Designing a minibinder for a Parvularculaceae DUF4442 domain-containing protein

Target sequence: MDAREMVKASMVNMVPFARELGVELTEVGDGSAAGRLALNDGIKNHIGTMHAGAMFTLGETVSGGASSGTFAEQLMSIRPLAAQATIRYLKIAKGDLTATAKTSDSGDVLRDRLAADGKVMFTVSVAIMDETGEEVAAMSVDWSVKKL

Starting binder sequence: SMLKRPLAKAKNEEEAERIYSLYSALRHFVYRMALGDGDDEEDEEYERKLQEEFRRDAAENREAIEELRQ

All structures and binding effects described here are computed predictions, and none has been measured.

1. Problem: The starting binder, our first template, takes Leu22Lys, Leu26Ser and Arg32Glu, all in helix 2. Both leucines touch target Met6 and its neighbours, while Arg32 hydrogen-bonds to the backbone of target Met76. Is the binder predicted to attach better than before? Solution: No, far less well, and no reliable pose emerges. Polar groups probably suit this greasy patch poorly, though the three mutations cannot be separated.

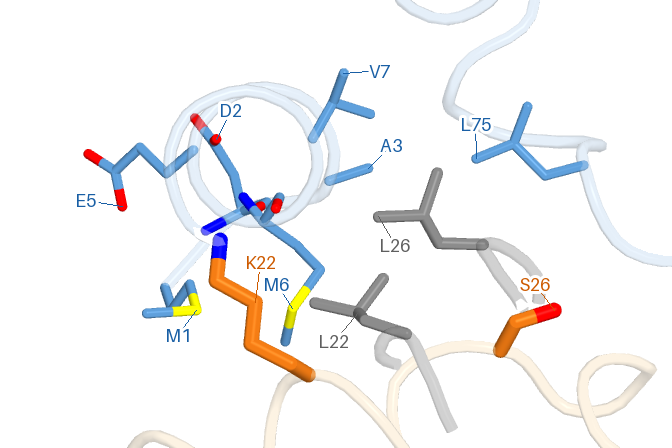
Leu26Ser and Leu22Lys, overlaid on the template's pose near target Met1, Met6, Val7 and Leu75, with old side chains gray, new ones orange and target residues blue. Each close-up shows one of several predicted models, with close polar atoms joined by dashes; only those that persist from model to model count as bonds in the text.

2. Problem: Lys9Arg changes a helix 1 residue touching target Met1, and Ala25Pro a helix 2 residue against target Leu75 and Met76. Is this design predicted to strengthen or weaken binding? Solution: Neither; predicted binding stays about the same, and the template stands. Arg9 only grazes target Met1. Pro25 keeps alanine's partners, suggesting that another compact, nonpolar residue fits here.

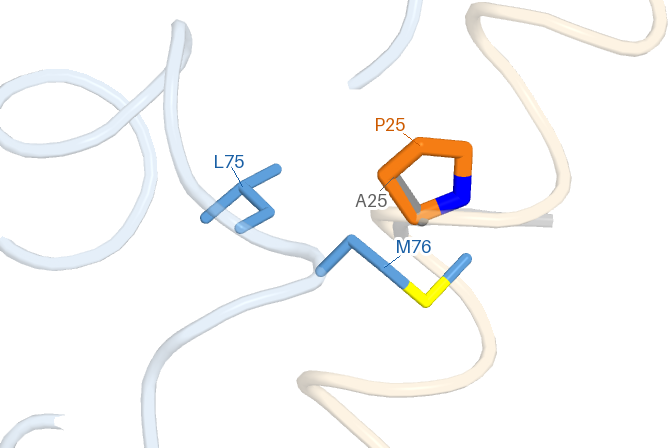
Ala25Pro beside target Leu75 and Met76.

3. Problem: Arg27Asp replaces a helix 2 arginine lying against target Met14. What is the expected affinity change? Solution: A decrease, with no dependable pose. Aspartate reverses the charge and lacks the long carbon chain that can cover a methionine; either change could matter.

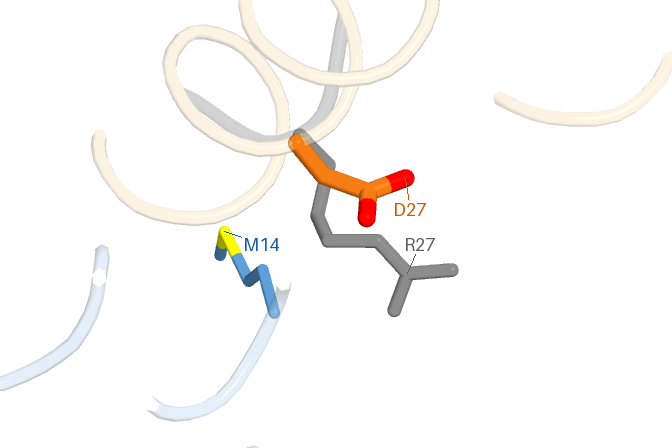
Arg27Asp near target Met14.

4. Problem: Arg5Val alters a helix 1 residue with no lasting target contact. Phe29Glu removes a helix 2 ring nestled among target Ser68, Leu75, Ile78 and Pro80. Which word describes the predicted effect on binding? Solution: Decline. The binder cannot be placed reliably. The cost of burying a charge in a largely nonpolar pocket is the likelier cause, although Glu29 is not tested alone.

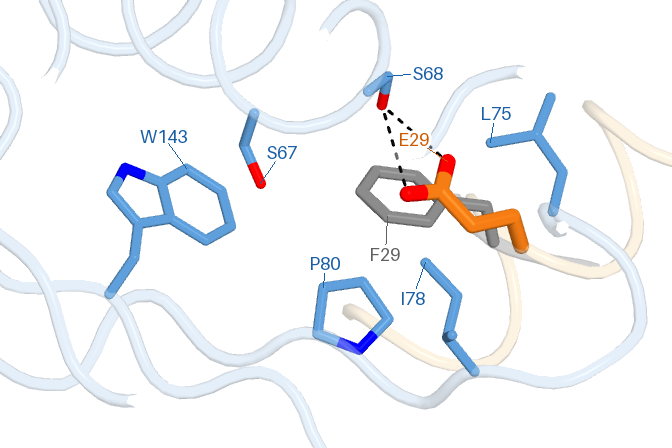
Phe29Glu among target Leu75, Ile78, Pro80 and Trp143.

5. Problem: Arg27Lys, Tyr31Phe and Gly38Pro come together. Arg27 touches target Met14, Tyr31 in helix 2 has no regular partner, and loop residue Gly38 grazes target Arg79. Is predicted binding preserved? Solution: Preserved and improved, so this design becomes the template. Lys27 keeps target Met14, Phe31 still lacks a partner, and Pro38 rests on target Arg79, while binder Arg32 stops packing against target Arg79 and Leu148. Proline may steady the loop, but the credit belongs to the set.

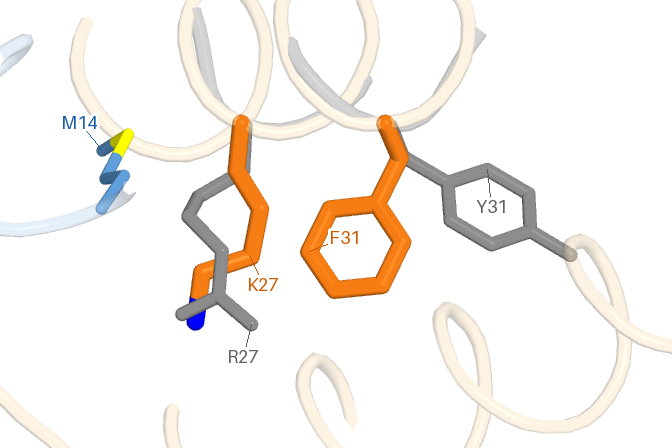
Arg27Lys and Tyr31Phe, shown with target Met14.

6. Problem: Tyr46Ala and Glu67Arg change helix 3 residues that make no consistent target contact. Does the modelled binder attach better? Solution: No, about as before, and neither mutation is kept. The new residues do not engage the target either, which probably explains the indifference.

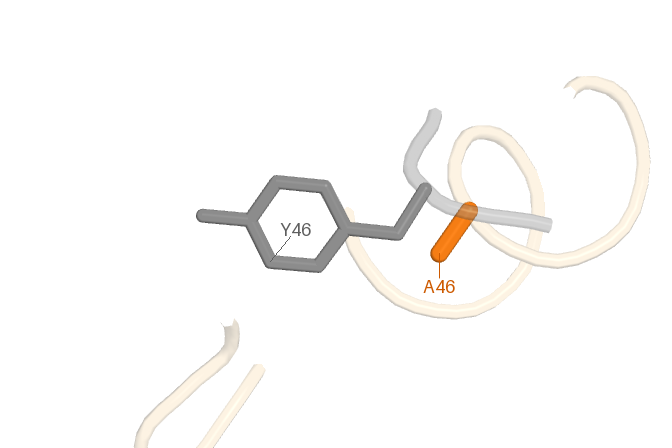
Tyr46Ala, with no target residue close enough to draw.

7. Problem: Lys9Ile replaces a residue that brushes target Met1, and Lys27Arg restores the original side chain against target Met14. Is binding predicted to strengthen or weaken? Solution: It is predicted to weaken. Ile9 settles on target Met1 and Arg27 keeps target Met14, but binder Arg18 loses its hydrogen bond to the Met1 backbone. Isoleucine may disturb that end of the target, or lysine may suit position 27 better.

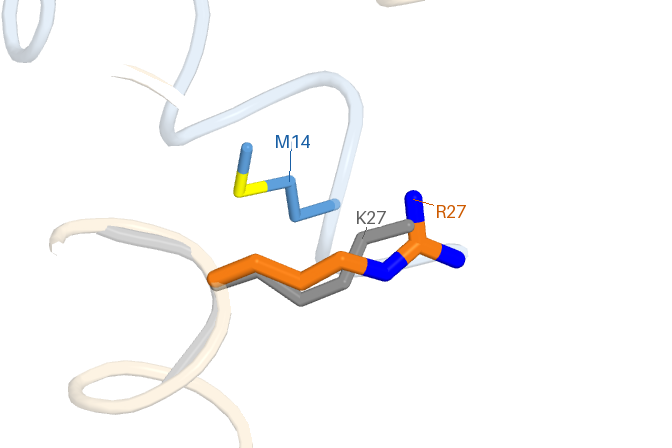
Lys27Arg beside target Met14.

8. Problem: Arg32Met removes a positive charge sitting close to another, target Arg79. How is affinity expected to change? Solution: It decreases. Yet Met32 touches target Arg79 and Leu148 and makes a backbone hydrogen bond to Arg79, while binder Ala34 and Gly36 gain backbone bonds to the target strand. These contacts do not explain the decline.

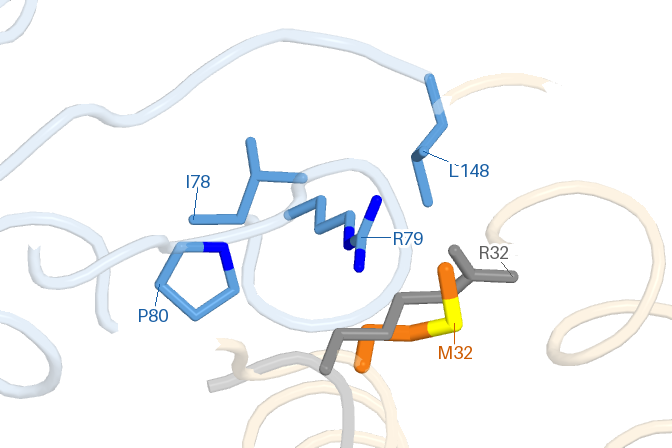
Arg32Met near target Ile78, Arg79, Pro80 and Leu148.

9. Problem: Arg32Thr changes the same neighbour of target Arg79, and Gly36Leu enlarges a loop residue skimming target Leu81 and Ala82. What is the predicted consequence for binding? Solution: Decline. It is steep, and the pose is uncertain. Threonine is a poor helix former, and the loop may need glycine's flexibility or small size; either could be responsible.

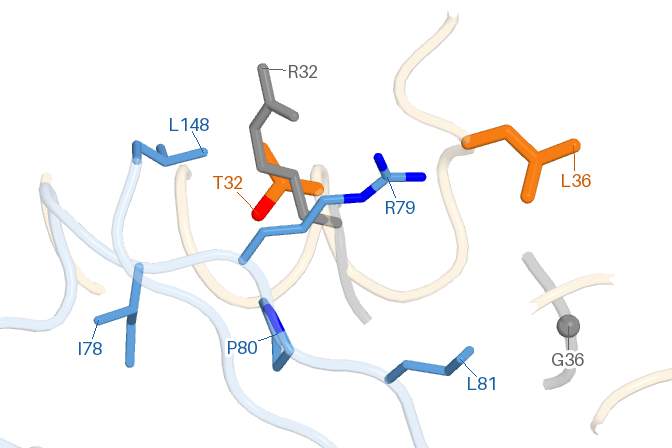
Arg32Thr and Gly36Leu near target Arg79, Pro80 and Leu81.

10. Problem: Val30Ser changes a helix 2 residue against target Met14, and Met33Tyr a loop residue against target Trp143. Is binding expected to be preserved? Solution: No, it is greatly reduced, with no trustworthy pose. Serine plausibly gives up nonpolar packing, while a rigid tyrosine may not fit where methionine can bend.

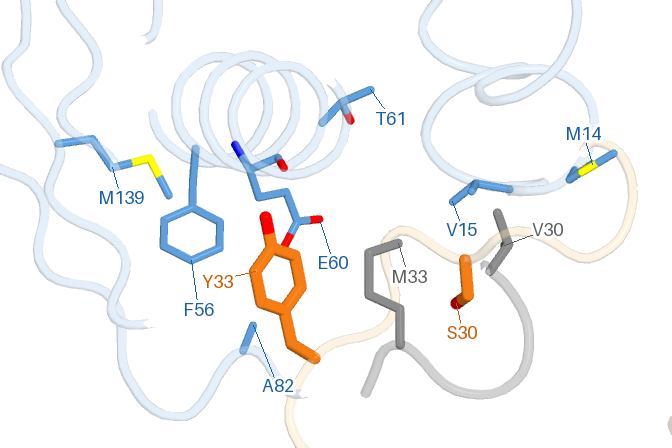
Met33Tyr and Val30Ser, overlaid on the template's pose near target Met14, Val15, Phe56 and Ala82.

11. Problem: Ile19Tyr changes a helix 2 residue in faint contact with target Met6. Ala34Met changes a loop residue whose backbone bonds to that of target Ala82. Is attachment predicted to improve? Solution: No, the binder attaches less well in the prediction. Tyr19 lies against target Met1 and Met6, and Met34 retains the backbone bond, so the contacts offer no clear reason.

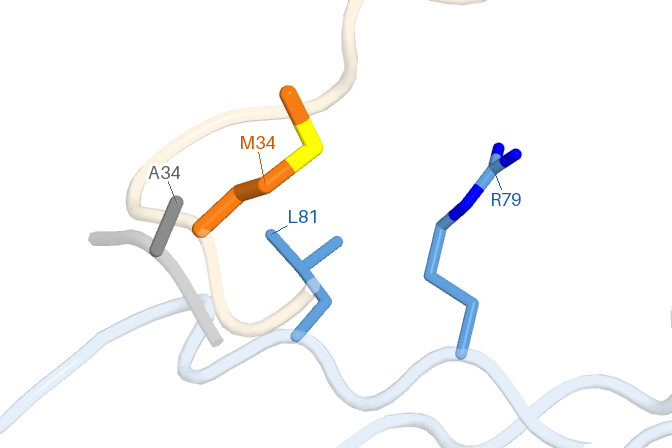
Ala34Met beside target Arg79 and Leu81.

12. Problem: Pro6Leu replaces a helix 1 proline that only just reaches target Met6 and Ser10. Is it predicted to strengthen or weaken binding? Solution: It is predicted to strengthen it, giving a new template. Leu6 packs against target Met6. The likely benefit is better nonpolar coverage of that methionine, perhaps with a more regular binder helix.

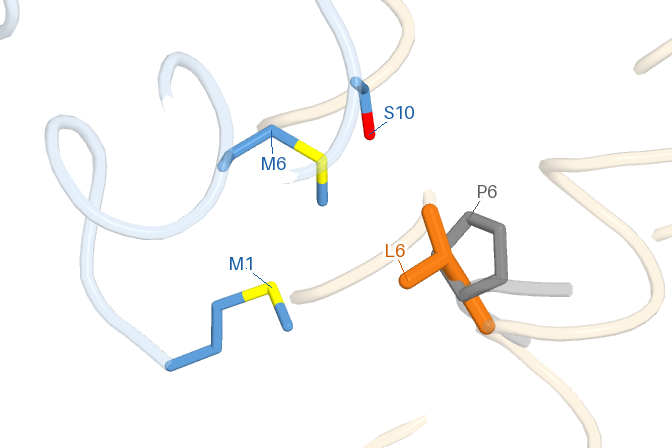
Pro6Leu near target Met1, Met6 and Ser10.

13. Problem: Leu22Ala, Arg32Lys and Asp37Ile are combined. Leu22 covers target Met1, Asp2, Ala3 and Met6, Arg32 touches target Arg79 and Leu148, and loop residue Asp37 grazes target Leu81. What affinity change is expected? Solution: A large decrease. Ala22 reaches only target Met6, Lys32 makes marginal contact, and Ile37 has no stable partner. The salt bridge from binder Asp43 to target Arg79 also disappears, as do hydrogen bonds from binder Arg18 and His28, though His28 finds another. Lost bulk at position 22 probably contributes.

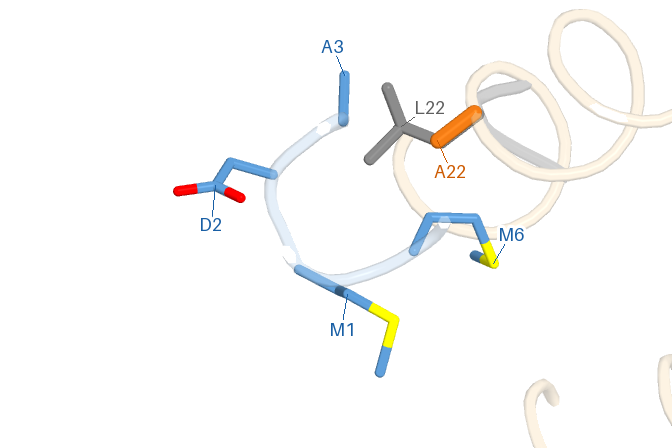
Leu22Ala beside target Met1, Asp2, Ala3 and Met6.

14. Problem: Leu26Val shortens a residue touching target Met6, Val7, Ser10, Met11, Met14 and Leu75, and Arg32Met again removes the charge beside target Arg79. Which word sums up the predicted change in binding? Solution: Improvement. This design becomes the template. Val26 gives up target Ser10 and Leu75, while Met32 packs on target Arg79 and makes a backbone hydrogen bond to it. Binder His28 bonds to the backbone of target Leu75, and binder Phe29 reaches target Trp143. Valine may let the helix seat differently. Since Arg32Met alone fares worse in design 8, its effect may depend on its surroundings, or valine may outweigh it.

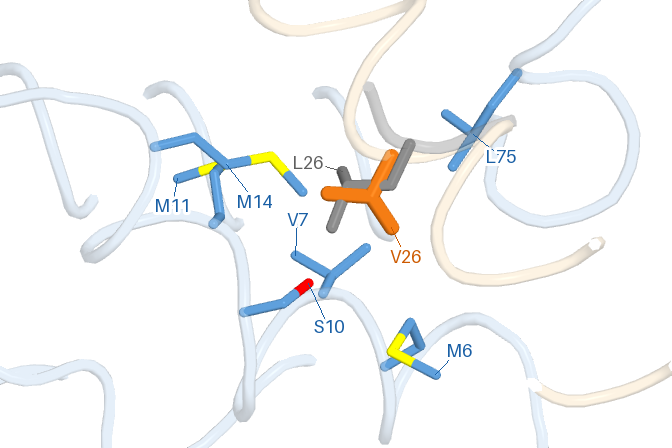
Leu26Val among target Met6, Val7, Met11, Met14 and Leu75.

15. Problem: Phe29Ala removes the ring touching target Ser67, Ser68, Leu75, Ile78, Pro80 and Trp143. Asp37Ser and Pro38Tyr change loop residues that skim target Leu81. Does predicted binding hold up? Solution: No, it is reduced. Ala29 retains only target Leu75, and Ser37 remains peripheral. Tyr38 hydrogen-bonds to the backbones of target Arg79 and Ser144, but this apparently cannot repay the emptied pocket.

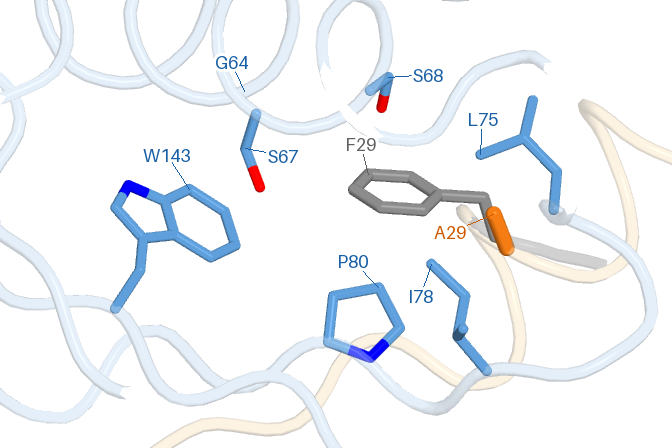
Phe29Ala among target Ser68, Leu75, Ile78, Pro80 and Trp143.

16. Problem: Lys27Val puts a short, branched residue in place of the lysine against target Met14. Does the modelled binder attach better? Solution: No, far less well. Val27 still touches target Met14, but binder Phe29 loses target Trp143 and binder Val30 loses target Met11, despite new contacts elsewhere. Taken with the aspartate in design 3, this suggests that position 27 needs length, positive charge or good helix propensity.

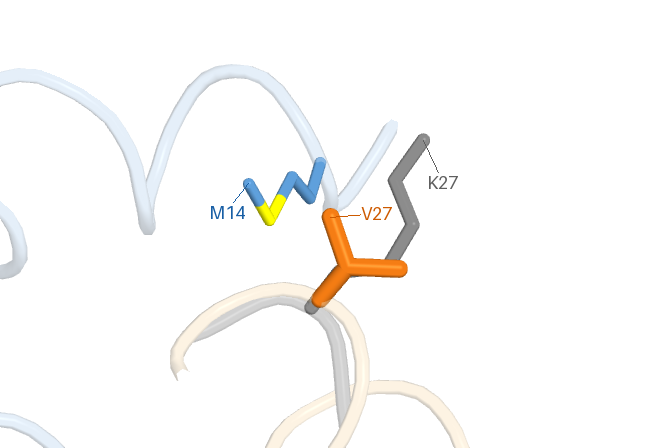
Lys27Val beside target Met14.

17. Problem: Met32Asp places a negative charge where methionine packs and hydrogen-bonds against target Arg79. Is binding predicted to strengthen or weaken? Solution: It is predicted to weaken greatly. Asp32 hardly reaches target Arg79. Binder Met33 and Ala34 lose their hold on target Pro80, and binder Asp43 loses its salt bridge. A short acid probably cannot supply the packing that methionine or arginine offers, despite the opposite charge nearby.

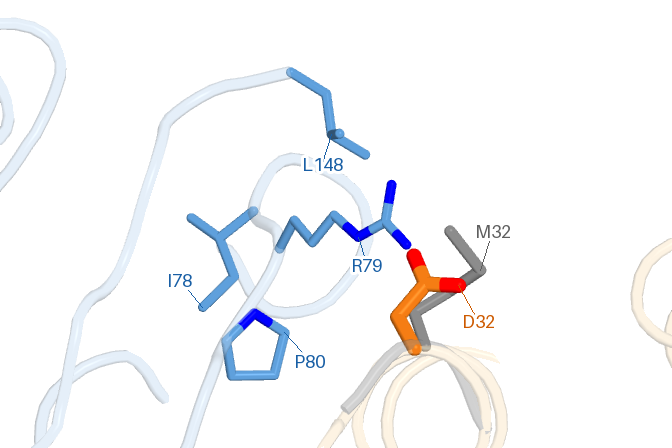
Met32Asp near target Ile78, Arg79, Pro80 and Leu148.

18. Problem: Ile19Trp, Leu22Phe and Tyr46Arg are introduced together. Ile19 grazes target Met6, Leu22 covers target Met1, Asp2, Ala3 and Met6, and Tyr46 brushes target Arg79. What is the expected affinity change? Solution: A large decrease. Trp19 touches target Met1, Phe22 keeps leucine's partners, and Arg46 has none. Binder Phe29 and Val30 again lose target Trp143 and Met11, respectively. The bulky rings may shift helix 2, though no mutation is isolated.

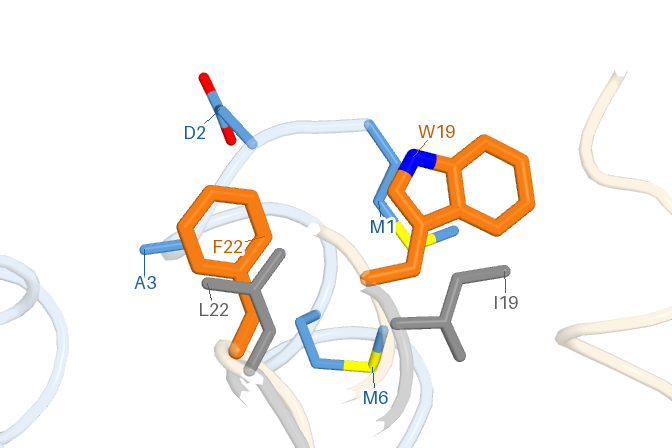
Leu22Phe and Ile19Trp near target Met1, Asp2, Ala3 and Met6.

The best binder overall is design 14, carrying Pro6Leu, Leu26Val, Arg27Lys, Tyr31Phe, Arg32Met and Gly38Pro. It is predicted to bind far better than the start, with a confidently modelled interface.

Final binder sequence: SMLKRLLAKAKNEEEAERIYSLYSAVKHFVFMMALGDPDDEEDEEYERKLQEEFRRDAAENREAIEELRQ

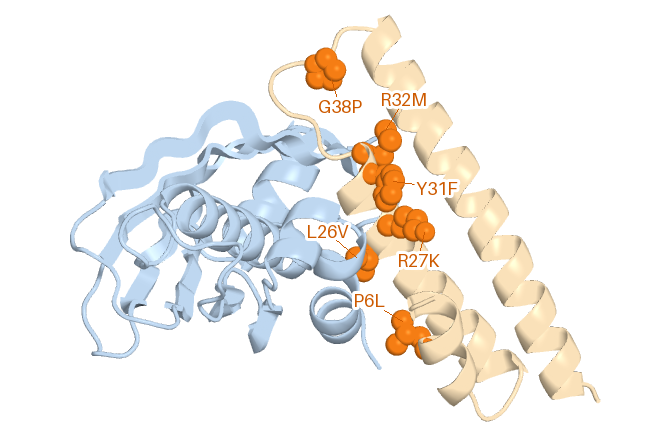
The final complex, with the target pale blue, the binder pale orange and side chains that differ from the start as orange spheres.

What, then, does this target want? The predictions favor nonpolar cover for the target's Met6, Met11 and Met14, supplied by binder Leu6, Leu22, Tyr23, Val26 and Val30, with a long lysine at 27. They favor a compact residue at binder position 25 against target Leu75 and Met76, and a phenylalanine at 29 reaching target Ile78, Pro80 and Trp143. Along the target's strands, the best model uses binder Met32 (favored only alongside Val26), flexible Met33, the backbone of Ala34, and Asp43 paired with target Arg79.

The predictions disfavor aspartate at binder positions 27 and 32 and valine at 27. Less certainly, because these mutations come in groups, they argue against polar residues at 22, 26, 29 and 30, alanine at 22 or 29, and extra bulk at 19, 22, 33, 34 or 36. Added contacts alone do not ensure better predicted binding.